Q: What is the target, and what does the starting design look like?

A: The target is deoxyribodipyrimidine photo-lyase type I from Actinomycetes, possibly just one domain of it, and the design is a three-helix minibinder of 79 residues. All structures and outcomes here come from computational prediction, not measurement.

Q: Here is the target sequence: MPTALLWFRRDLRLRDHPALLTARDAAGPDGDVLPVFVFDDRLWGPSGAPRRRFLLDCLAALDDDLGGALVLRSGDPTRLLPALVHEAGATSVHVSADAGPYGRRRDEAVERALGDVPFVRTGSPYAVTPGRVTKRDGSPFRVWSPFARAWREHGWRAPAPGPDGVRWRTAVRSDDPPPAPDLDGVALPPAGEAAALAA

And here is the starting binder: SKLIRNIIKIEDEVQDKLFEFLVLRYQGKLSEEELEKQADEMVKRILELGKEYNIPEEDVDEEFQEFFHATMDIWMRGR

Modelled complex:
Amino acid sequence: MPTALLWFRRDLRLRDHPALLTARDAAGPDGDVLPVFVFDDRLWGPSGAPRRRFLLDCLAALDDDLGGALVLRSGDPTRLLPALVHEAGATSVHVSADAGPYGRRRDEAVERALGDVPFVRTGSPYAVTPGRVTKRDGSPFRVWSPFARAWREHGWRAPAPGPDGVRWRTAVRSDDPPPAPDLDGVALPPAGEAAALAA
Amino acid sequence: SKLIRNIIKIEDEVQDKLFEFLVLRYQGKLSEEELEKQADEMVKRILELGKEYNIPEEDVDEEFQEFFHATMDIWMRGR
């Protein structure tokens, strides 16, 4: 029974998620998908408390949608992902392509550490694919206001369909999440995919 | 390495600031016009930080701007 590992980063949703569909297809009709999130040591500590709390709330909402199958790990992804692949017997690792300079470098390092296990990048975590909103000469925009105008004119691609026929891998050990920070009554936006759809 | 640490510092500042915008907008304290103005200032800030930290020009001009736009898109989704 093949297992495809889906490594969530900034794409904490089940709808409009091409990498999830690719992972499902890689696992095949008799396989399953192992949903994973890593609290990257290099990113977690520096981030501000409101953003950390929002992330934890989003992960809790995602795990509810996954029926409790989300596997959490804390540490260095370049060590954790190969270890999880070996532990779960995963045959591939799937991500939404990362747009950031750290994330790209981290993903390259994870890919090298996986050796012969494919590291499959699919689409992106946002509604407008990178590179589709550009200046007339094709170069990236350097300021938000012209980018925002071009983005609105380009329009939104249709959301990818929800995850029909996905079997989620279970019985894989998950770490406890880091403790939630105290926000002293600061109101945050509602978290999770259902809340985002309602807004 | 020092380059990676500096990259992470810039990305962390961007993400924290953009999340602050999201919270303010949710609270009704940031108009769309003000959001666009603050986002433009953040792009200028990214360029300043790249120079301050001696980040290669290619990384600043392409990867950080793409990161900023992707982050904005994530938090503006569905709005």
């Amino acid at each position: 029974m093949p297992t495809a590992l889906l490594w969530f980063r900034r794409d904490l949703r089940l709808r409009d998620h091409p990498a999830l569909l690719t992972a499902r297809d890689a696992a095949g009709p008799d396989g399953d998908v192992l949903p994973v999130f890593v609290f990257d040591d290099r990113l977690w500590g520096p981030s501000g408390a409101p953003r950390r709390r929002f992330l934890l709330d989003c992960l809790a909402a995602l795990d509810d949608d996954l029926g409790g199958a989300l596997v959490l790990r804390s540490g260095d992804p370049t060590r954790l992902l190969p270890a999880l692949v070996h532990e779960a017997g995963a045959t591939s690792v799937h991500v939404s392509a990362d747009a950031g300079p750290y994330g790209r470098r981290r993903d390259e390092a994870v890919e090298r550490a996986l050796g012969d296990v494919p590291f499959v990048r699919t689409g992106s975590p946002y509604a407008v694919t990178p590179g589709r909103v550009t200046k007339r000469d094709g170069s990236p925009f350097r300021v938000w206001s012209p980018f925002a105008r071009a983005w609105r004119e380009h329009g939104w691609r249709a959301p990818a369909p929800g995850p029909d026929g996905v079997r989620w891998r279970t019985a894989v050990r998950s770490d406890d999440p880091p403790p939630a920070p105290d926000l002293d009554g600061v109101a945050l936006p509602p978290a999770g995919e259902a809340a985002a759809l309602a807004a | 390495s020092k380059l990676i640490r500096n990259i992470i510092k810039i990305e962390d500042e961007v993400q924290d600031k953009l999340f602050e915008f999201l919270v303010l907008r949710y609270q009704g304290k940031l108009s769309e016009e003000e959001l666009e103005k603050q986002a433009d200032e953040m792009v200028k800030r990214i360029l300043e930080l790249g120079k301050e930290y001696n980040i290669p020009e290619e990384d600043v001009d392409e990867e950080f701007q793409e990161f900023f736009h992707a982050t904005m898109d994530i938090w503006m989704r569905g709005r």

How do they fit together?

A: On binder helix 1, I4, I7 and I8 gather around target Y102, D12 and D16 pair with target R51, and F19 lies against target P50, R51, F54 and L188. Helix 2 runs along target R142 to S145. Helix 3 brings acidic side chains to target R104, R105 and R142, then reaches target Y126, W144 and W151.

Q: What happens with the binder mutations D12->S and D16->P?

A: Predicted affinity falls sharply, so the start remains the best design so far. Both helix 1 aspartates form salt bridges with target R51 and hydrogen bonds to the target backbone, at S47 and G48. The variant has no reliably modelled placement, so its contacts are unknown. Lost charge pairing and proline's tendency to break helices are both plausible causes.

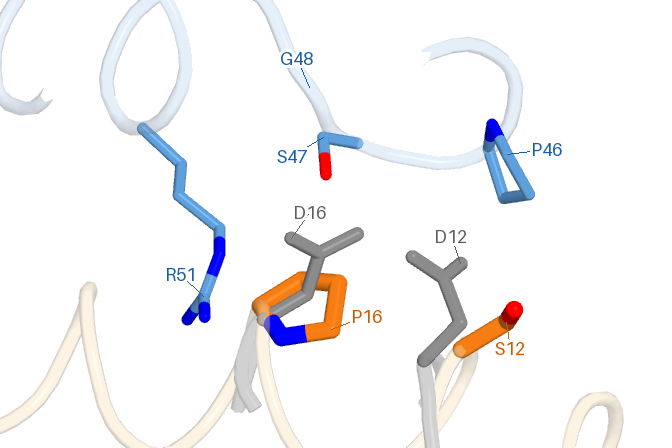
D12->S and D16->P near target P46, S47, G48 and R51, with old side chains gray, new ones orange and target residues blue. Dashes in these pictures mark polar contacts in a single prediction; the text follows the consensus of the predictions, so the two can differ.

Q: What about D73->A and R77->A in helix 3?

A: Predicted binding is about the same, and the pair is not kept. Binder D73 hydrogen-bonds to the backbone of target A127, and R77 pairs with target D16, whereas both alanines simply touch target W151. Those polar links appear dispensable.

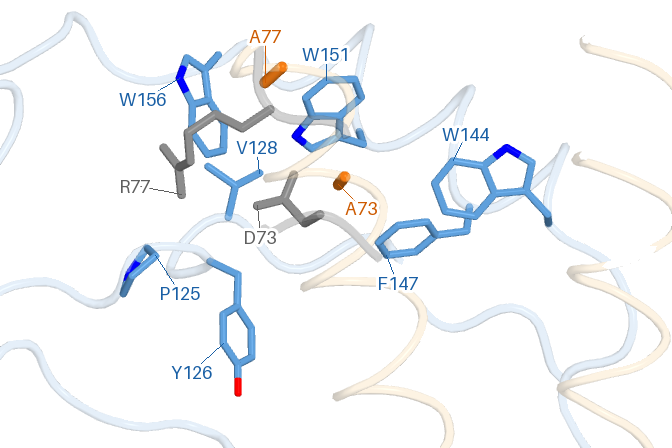
D73->A and R77->A beside target Y126, W151 and W156.

Q: And F19->L with L22->R in helix 1?

A: This pair is predicted to boost binding greatly, and it becomes the best design so far. L19 keeps the phenylalanine's target neighbors, P50, R51, F54 and L188, while position 22 moves from target P189 to F54. The binder shifts, bringing its E11 into a salt bridge with target R10 and its L35 onto target W144, although E11 leaves target P101 and Y102. The smaller leucine may let the helix settle differently, but neither mutation can be credited alone.

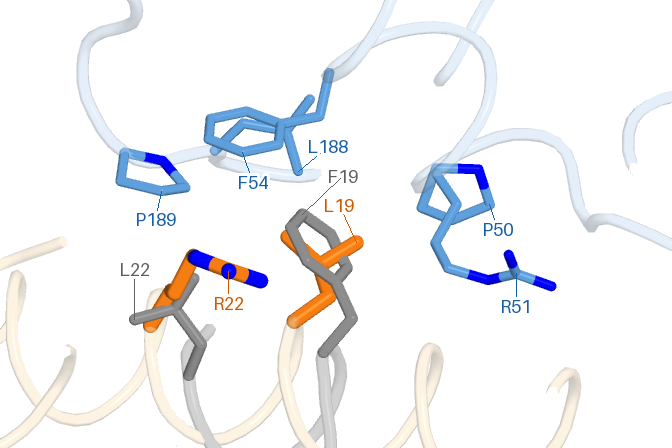
F19->L and L22->R with target P50, R51, F54, L188 and P189.

Q: On that background, what do Y26->I and F68->M do?

A: The modelled interaction hardly changes, so neither is carried forward. In helix 1, I26 keeps target P189 but loses P190. In helix 3, M68 gives up target F141 while still covering R142, V143, W144 and F147, which suggests that a flexible nonpolar chain can stand in for the ring.

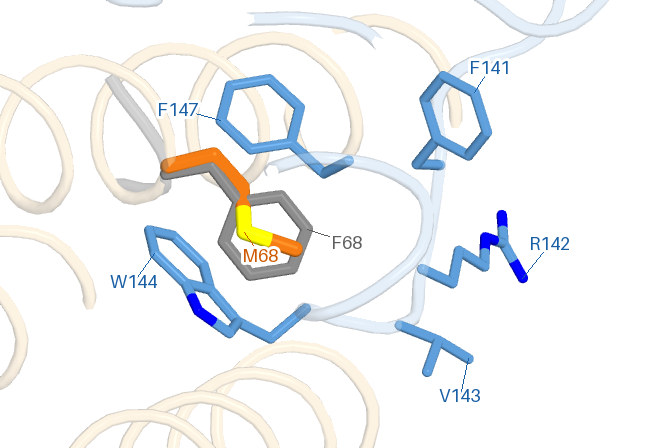
F68->M among target F141, R142, V143, W144 and F147.

Q: How does the variant with R22->K and R77->Y fare?

A: Expected affinity stays roughly level, and the variant is set aside. Binder K22 rests on target F54 as the arginine does. Y77 exchanges a salt bridge with target D16 and contact with A127 for the target's W151 and W156 rings, apparently an even trade.

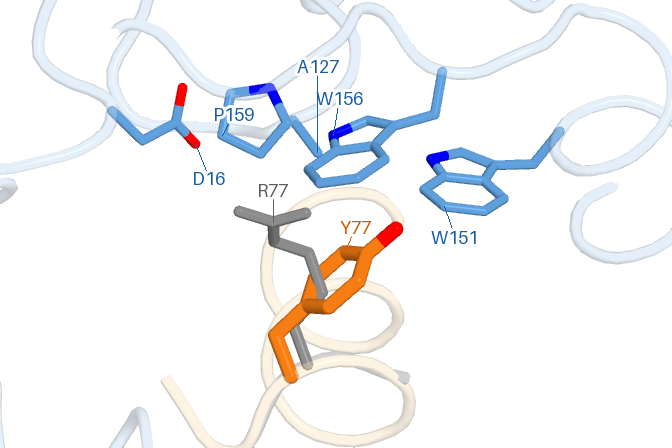
R77->Y near target D16, A127, W151 and W156.

Q: What if F68->M is paired with L35->F?

A: There is little predicted effect, and neither is adopted. In helix 2, L35 touches target W144, whereas F35 finds no consistent partner. M68 again loses only target F141. New contacts elsewhere, including a hydrogen bond from binder E36 to target S145, may offset these losses.

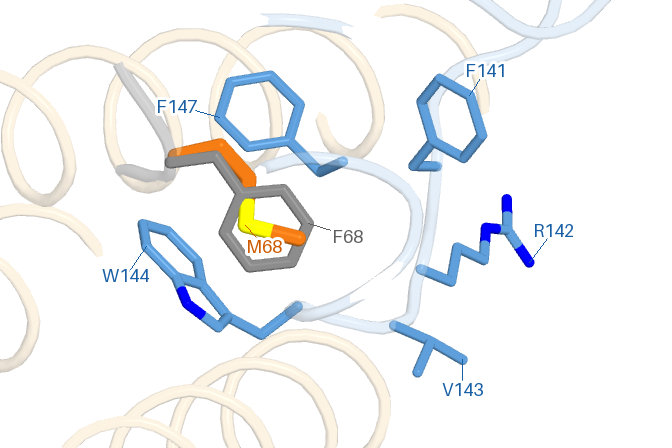
F68->M against the target stretch from F141 to W144, along with F147.

Q: What comes of L19->R and E57->K?

A: Predicted affinity is essentially unchanged, so the best design so far stands. R19 stays against target P50 and R51 but loses F54 and L188, and binder R22 also leaves F54. In helix 3, K57 puts a positive charge near target R142 in place of a salt bridge. Both changes look unfavorable, and the contacts do not explain why they are tolerated.

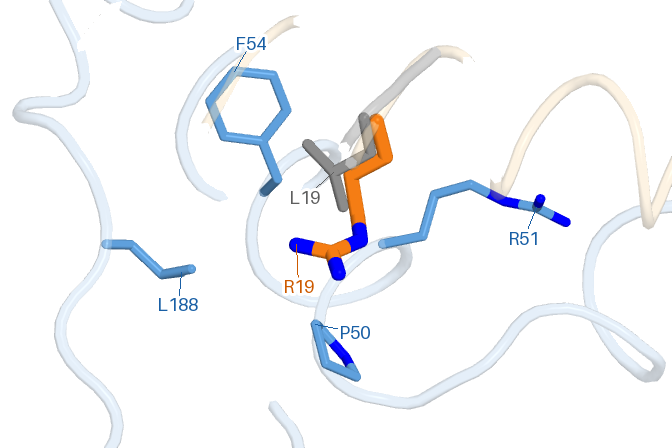
L19->R beside target P50, R51, F54 and L188.

Q: And L19->Y together with V43->E?

A: These mutations are expected to hurt badly, and they are dropped. Y19 meets the same target residues as leucine, while E43 in helix 2 stays on target R142 and adds a hydrogen bond to the backbone of target V143. Yet the binder shifts, separating its E11 from target R10 and its L35 from target W144. Those contacts are also absent with F19, so an aromatic ring here may favor a poorer seating, though a charge replacing valine could also be responsible.

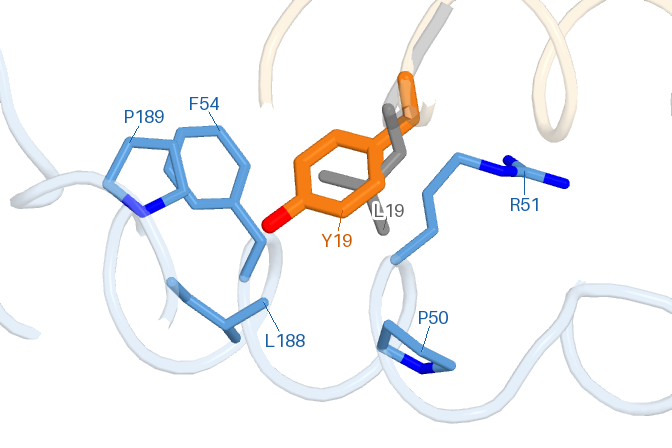
L19->Y with target P50, R51, F54, L188 and P189.

Q: What do E36->Y and L47->D do in helix 2?

A: The modelled interaction gets much weaker, and neither is kept. Y36 retains target W144, adds A148 and hydrogen-bonds to R152. D47 forms a salt bridge with target R142, which L47 only grazes. However, the binder moves, and its I4 loses target R42 and R105 while its L35 loses W144. Perhaps L47 supports the binder's own core, where a charge would be costly. New local contacts do not guarantee a better design.

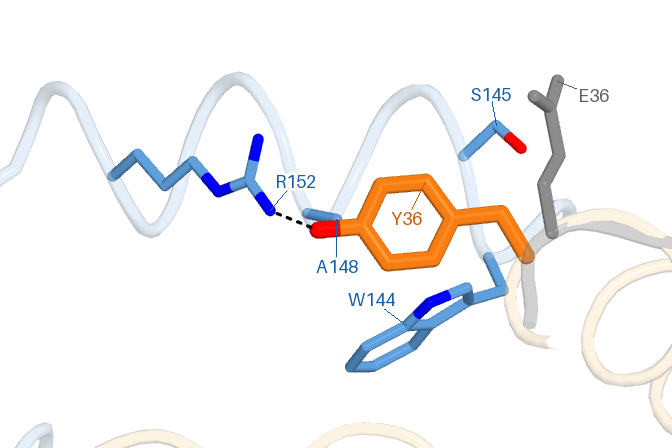
E36->Y near target W144, S145, A148 and R152.

Q: How about E66->Q and M72->Y in helix 3?

A: Together they are predicted to diminish binding, so the variant is discarded. Binder E66 pairs with target R10 and hydrogen-bonds to Y126, whereas Q66 reaches the backbone of target G131 instead. M72 nestles among target W144, F147, A148, W151 and R152, but Y72 keeps only the tryptophans, and the binder shifts. Either the lost charge or the rigid ring's poorer fit could account for this.

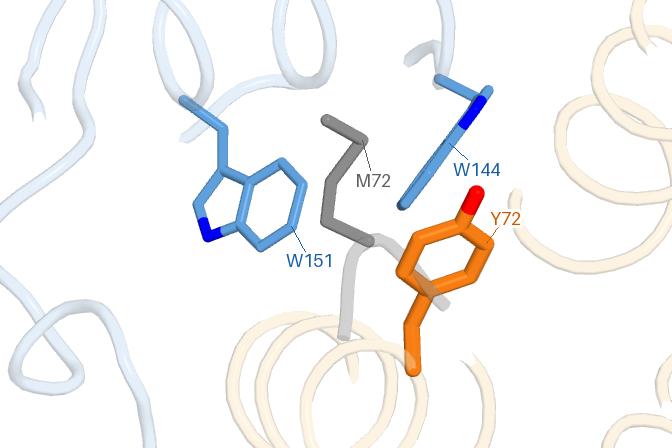
M72->Y beside target W144 and W151, with the old binder laid onto the new pose.

Q: What is the effect of D12->Q with F64->L?

A: Computed affinity barely moves, and the pair is left out. Q12 replaces the salt bridge to target R51 with hydrogen bonds to R51 and S47, and it touches P46. In helix 3, L64 meets target R142 as phenylalanine does. A neutral polar side chain seems sufficient at position 12.

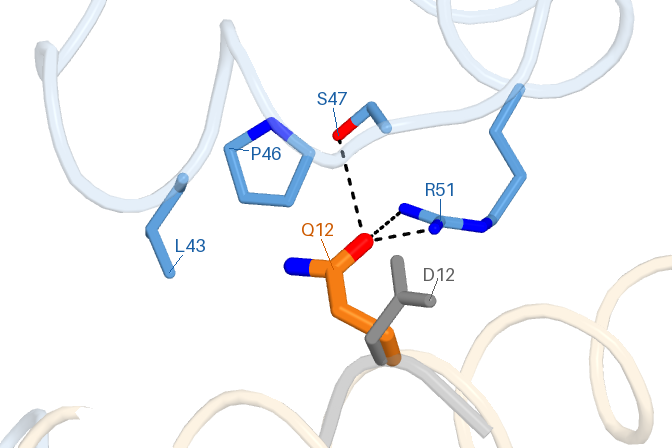
D12->Q near target L43, P46, S47 and R51.

Q: And Y26->N with M72->L?

A: Binding is predicted to stay much the same, so nothing is carried forward. N26 still lies against target P189 and P190. L72 loses target A148 and R152 but holds W144, F147 and W151. Unlike tyrosine, it keeps F147, hinting that this aromatic cluster suits an aliphatic partner.

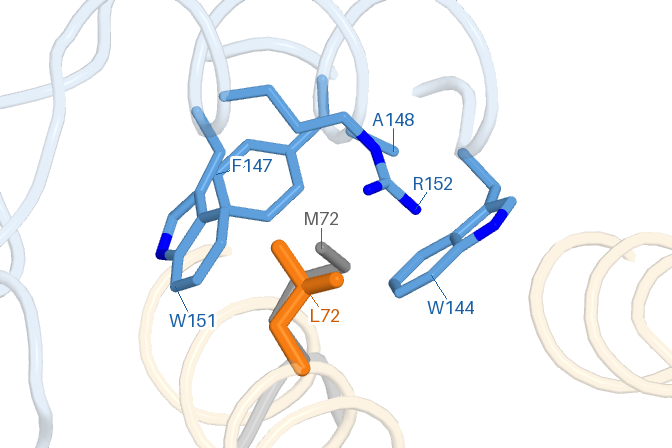
M72->L among target W144, F147, A148, W151 and R152.

Q: What about E63->I and F64->I in helix 3?

A: Predicted affinity rises, making this the best design so far. Each keeps its target partner, P101 for position 63 and R142 for position 64. Binder E11 trades target R10 for P101, L47 settles against target R142, and Q65 hydrogen-bonds to the backbone of target F141, while I4 loses target R42 and R105. Isoleucine plausibly suits the nonpolar proline ring better than glutamate does, but the two mutations' shares cannot be separated.

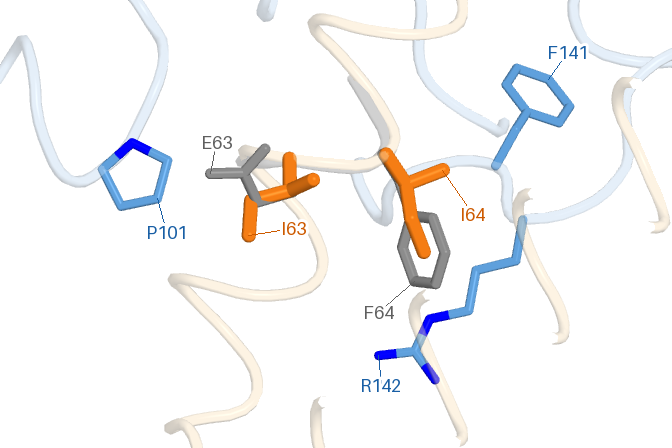
E63->I and F64->I with target P101, F141 and R142.

Q: From there, what happens with the binder's D16->L and E62->R?

A: The modelled interaction is about as strong as before, and neither is retained. L16 leans on target R51 in place of a salt bridge. In helix 3, E62 touches target P101 and pairs with R104, whereas R62 sits against R104 despite their like charges. Binder D59 also loses its bridge to R104. These charge pairs may contribute little, perhaps because water competes for them.

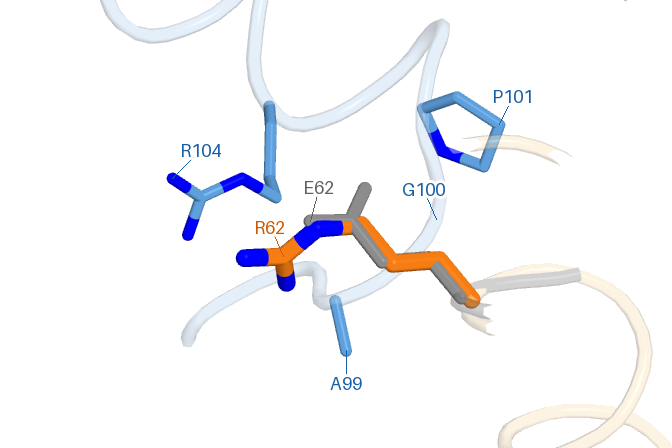
E62->R near target A99, G100, P101 and R104.

Q: How do E62->Q and G78->M compare?

A: They make no appreciable difference to expected affinity and are not taken up. Q62 touches target R104 without the salt bridge. In the binder's terminal loop, G78 only brushes target A196, while M78 reaches W151 and W156. Binder R77 loses target D16 and A127, so gains and losses may cancel.

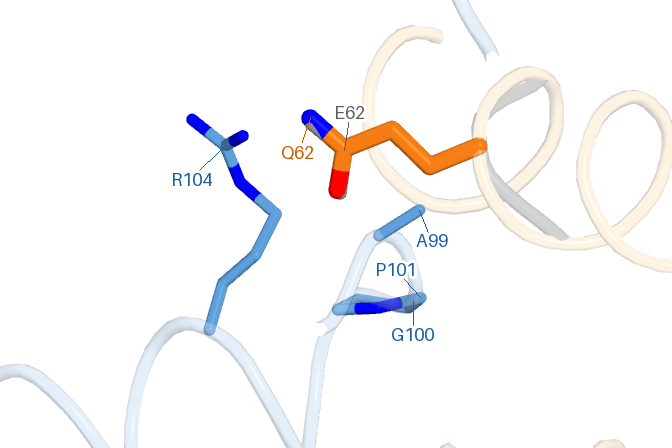
E62->Q beside target A99, G100, P101 and R104.

Q: What do A70->E and T71->V do in helix 3?

A: Predicted binding holds about steady, leaving the best design so far in place. E70 keeps alanine's contact with target Y126, adds a hydrogen bond to it and pairs with target R10. V71 touches target W144 as threonine does. Binder E66 now lies near the like-charged target D98, which may offset the new bonds.

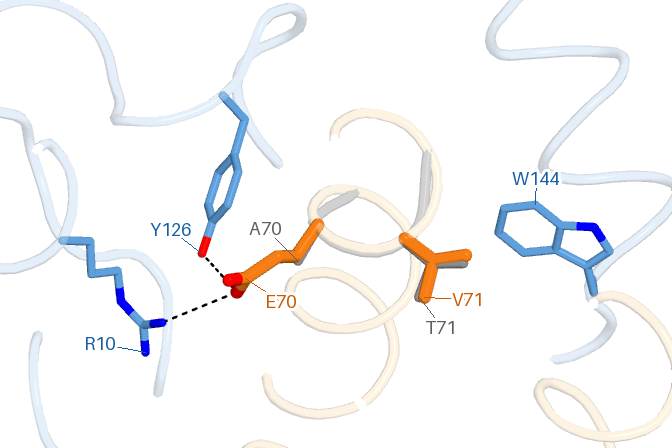
A70->E and T71->V with target R10, Y126 and W144.

Q: Which design ranks highest overall?

A: The one carrying F19->L, L22->R, E63->I and F64->I, which is predicted to bind far more strongly than the start and has a confidently modelled interface.

Its sequence is: SKLIRNIIKIEDEVQDKLLEFRVLRYQGKLSEEELEKQADEMVKRILELGKEYNIPEEDVDEIIQEFFHATMDIWMRGR

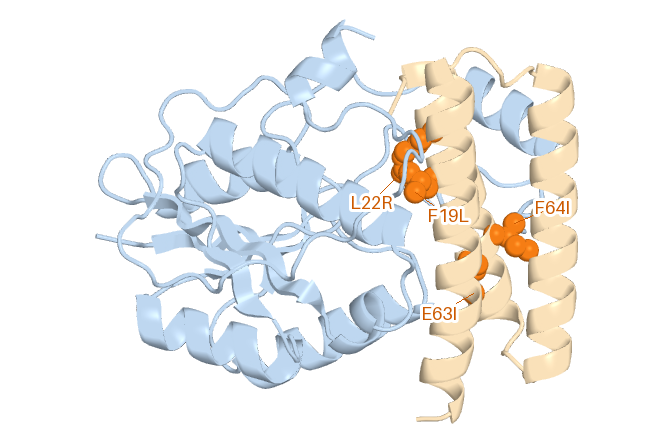
The whole final complex, with the target pale blue, the binder pale orange and side chains that differ from the start as orange spheres.

Q: What does this target want from a binder?

A: The predictions favor aliphatic side chains on its prolines and aromatic rings, although paired mutations leave individual roles uncertain. On the binder, that means leucine at 19 with arginine or lysine at 22 near target F54, isoleucines at 63 and 64 by target P101 and R142, and phenylalanine or methionine at 68 and methionine or leucine at 72 around target W144 and F147. They also favor keeping a polar partner for target R51 at binder position 12, and E66 by target R10 and Y126, while several other salt bridges appear optional.

The combinations they disfavor are serine at 12 with proline at 16, tyrosine at 19 or 36 with an acid replacing nonpolar 43 or 47, and tyrosine at 72 with a neutral residue at 66. How the whole binder sits seems to matter more than any added hydrogen bond or salt bridge.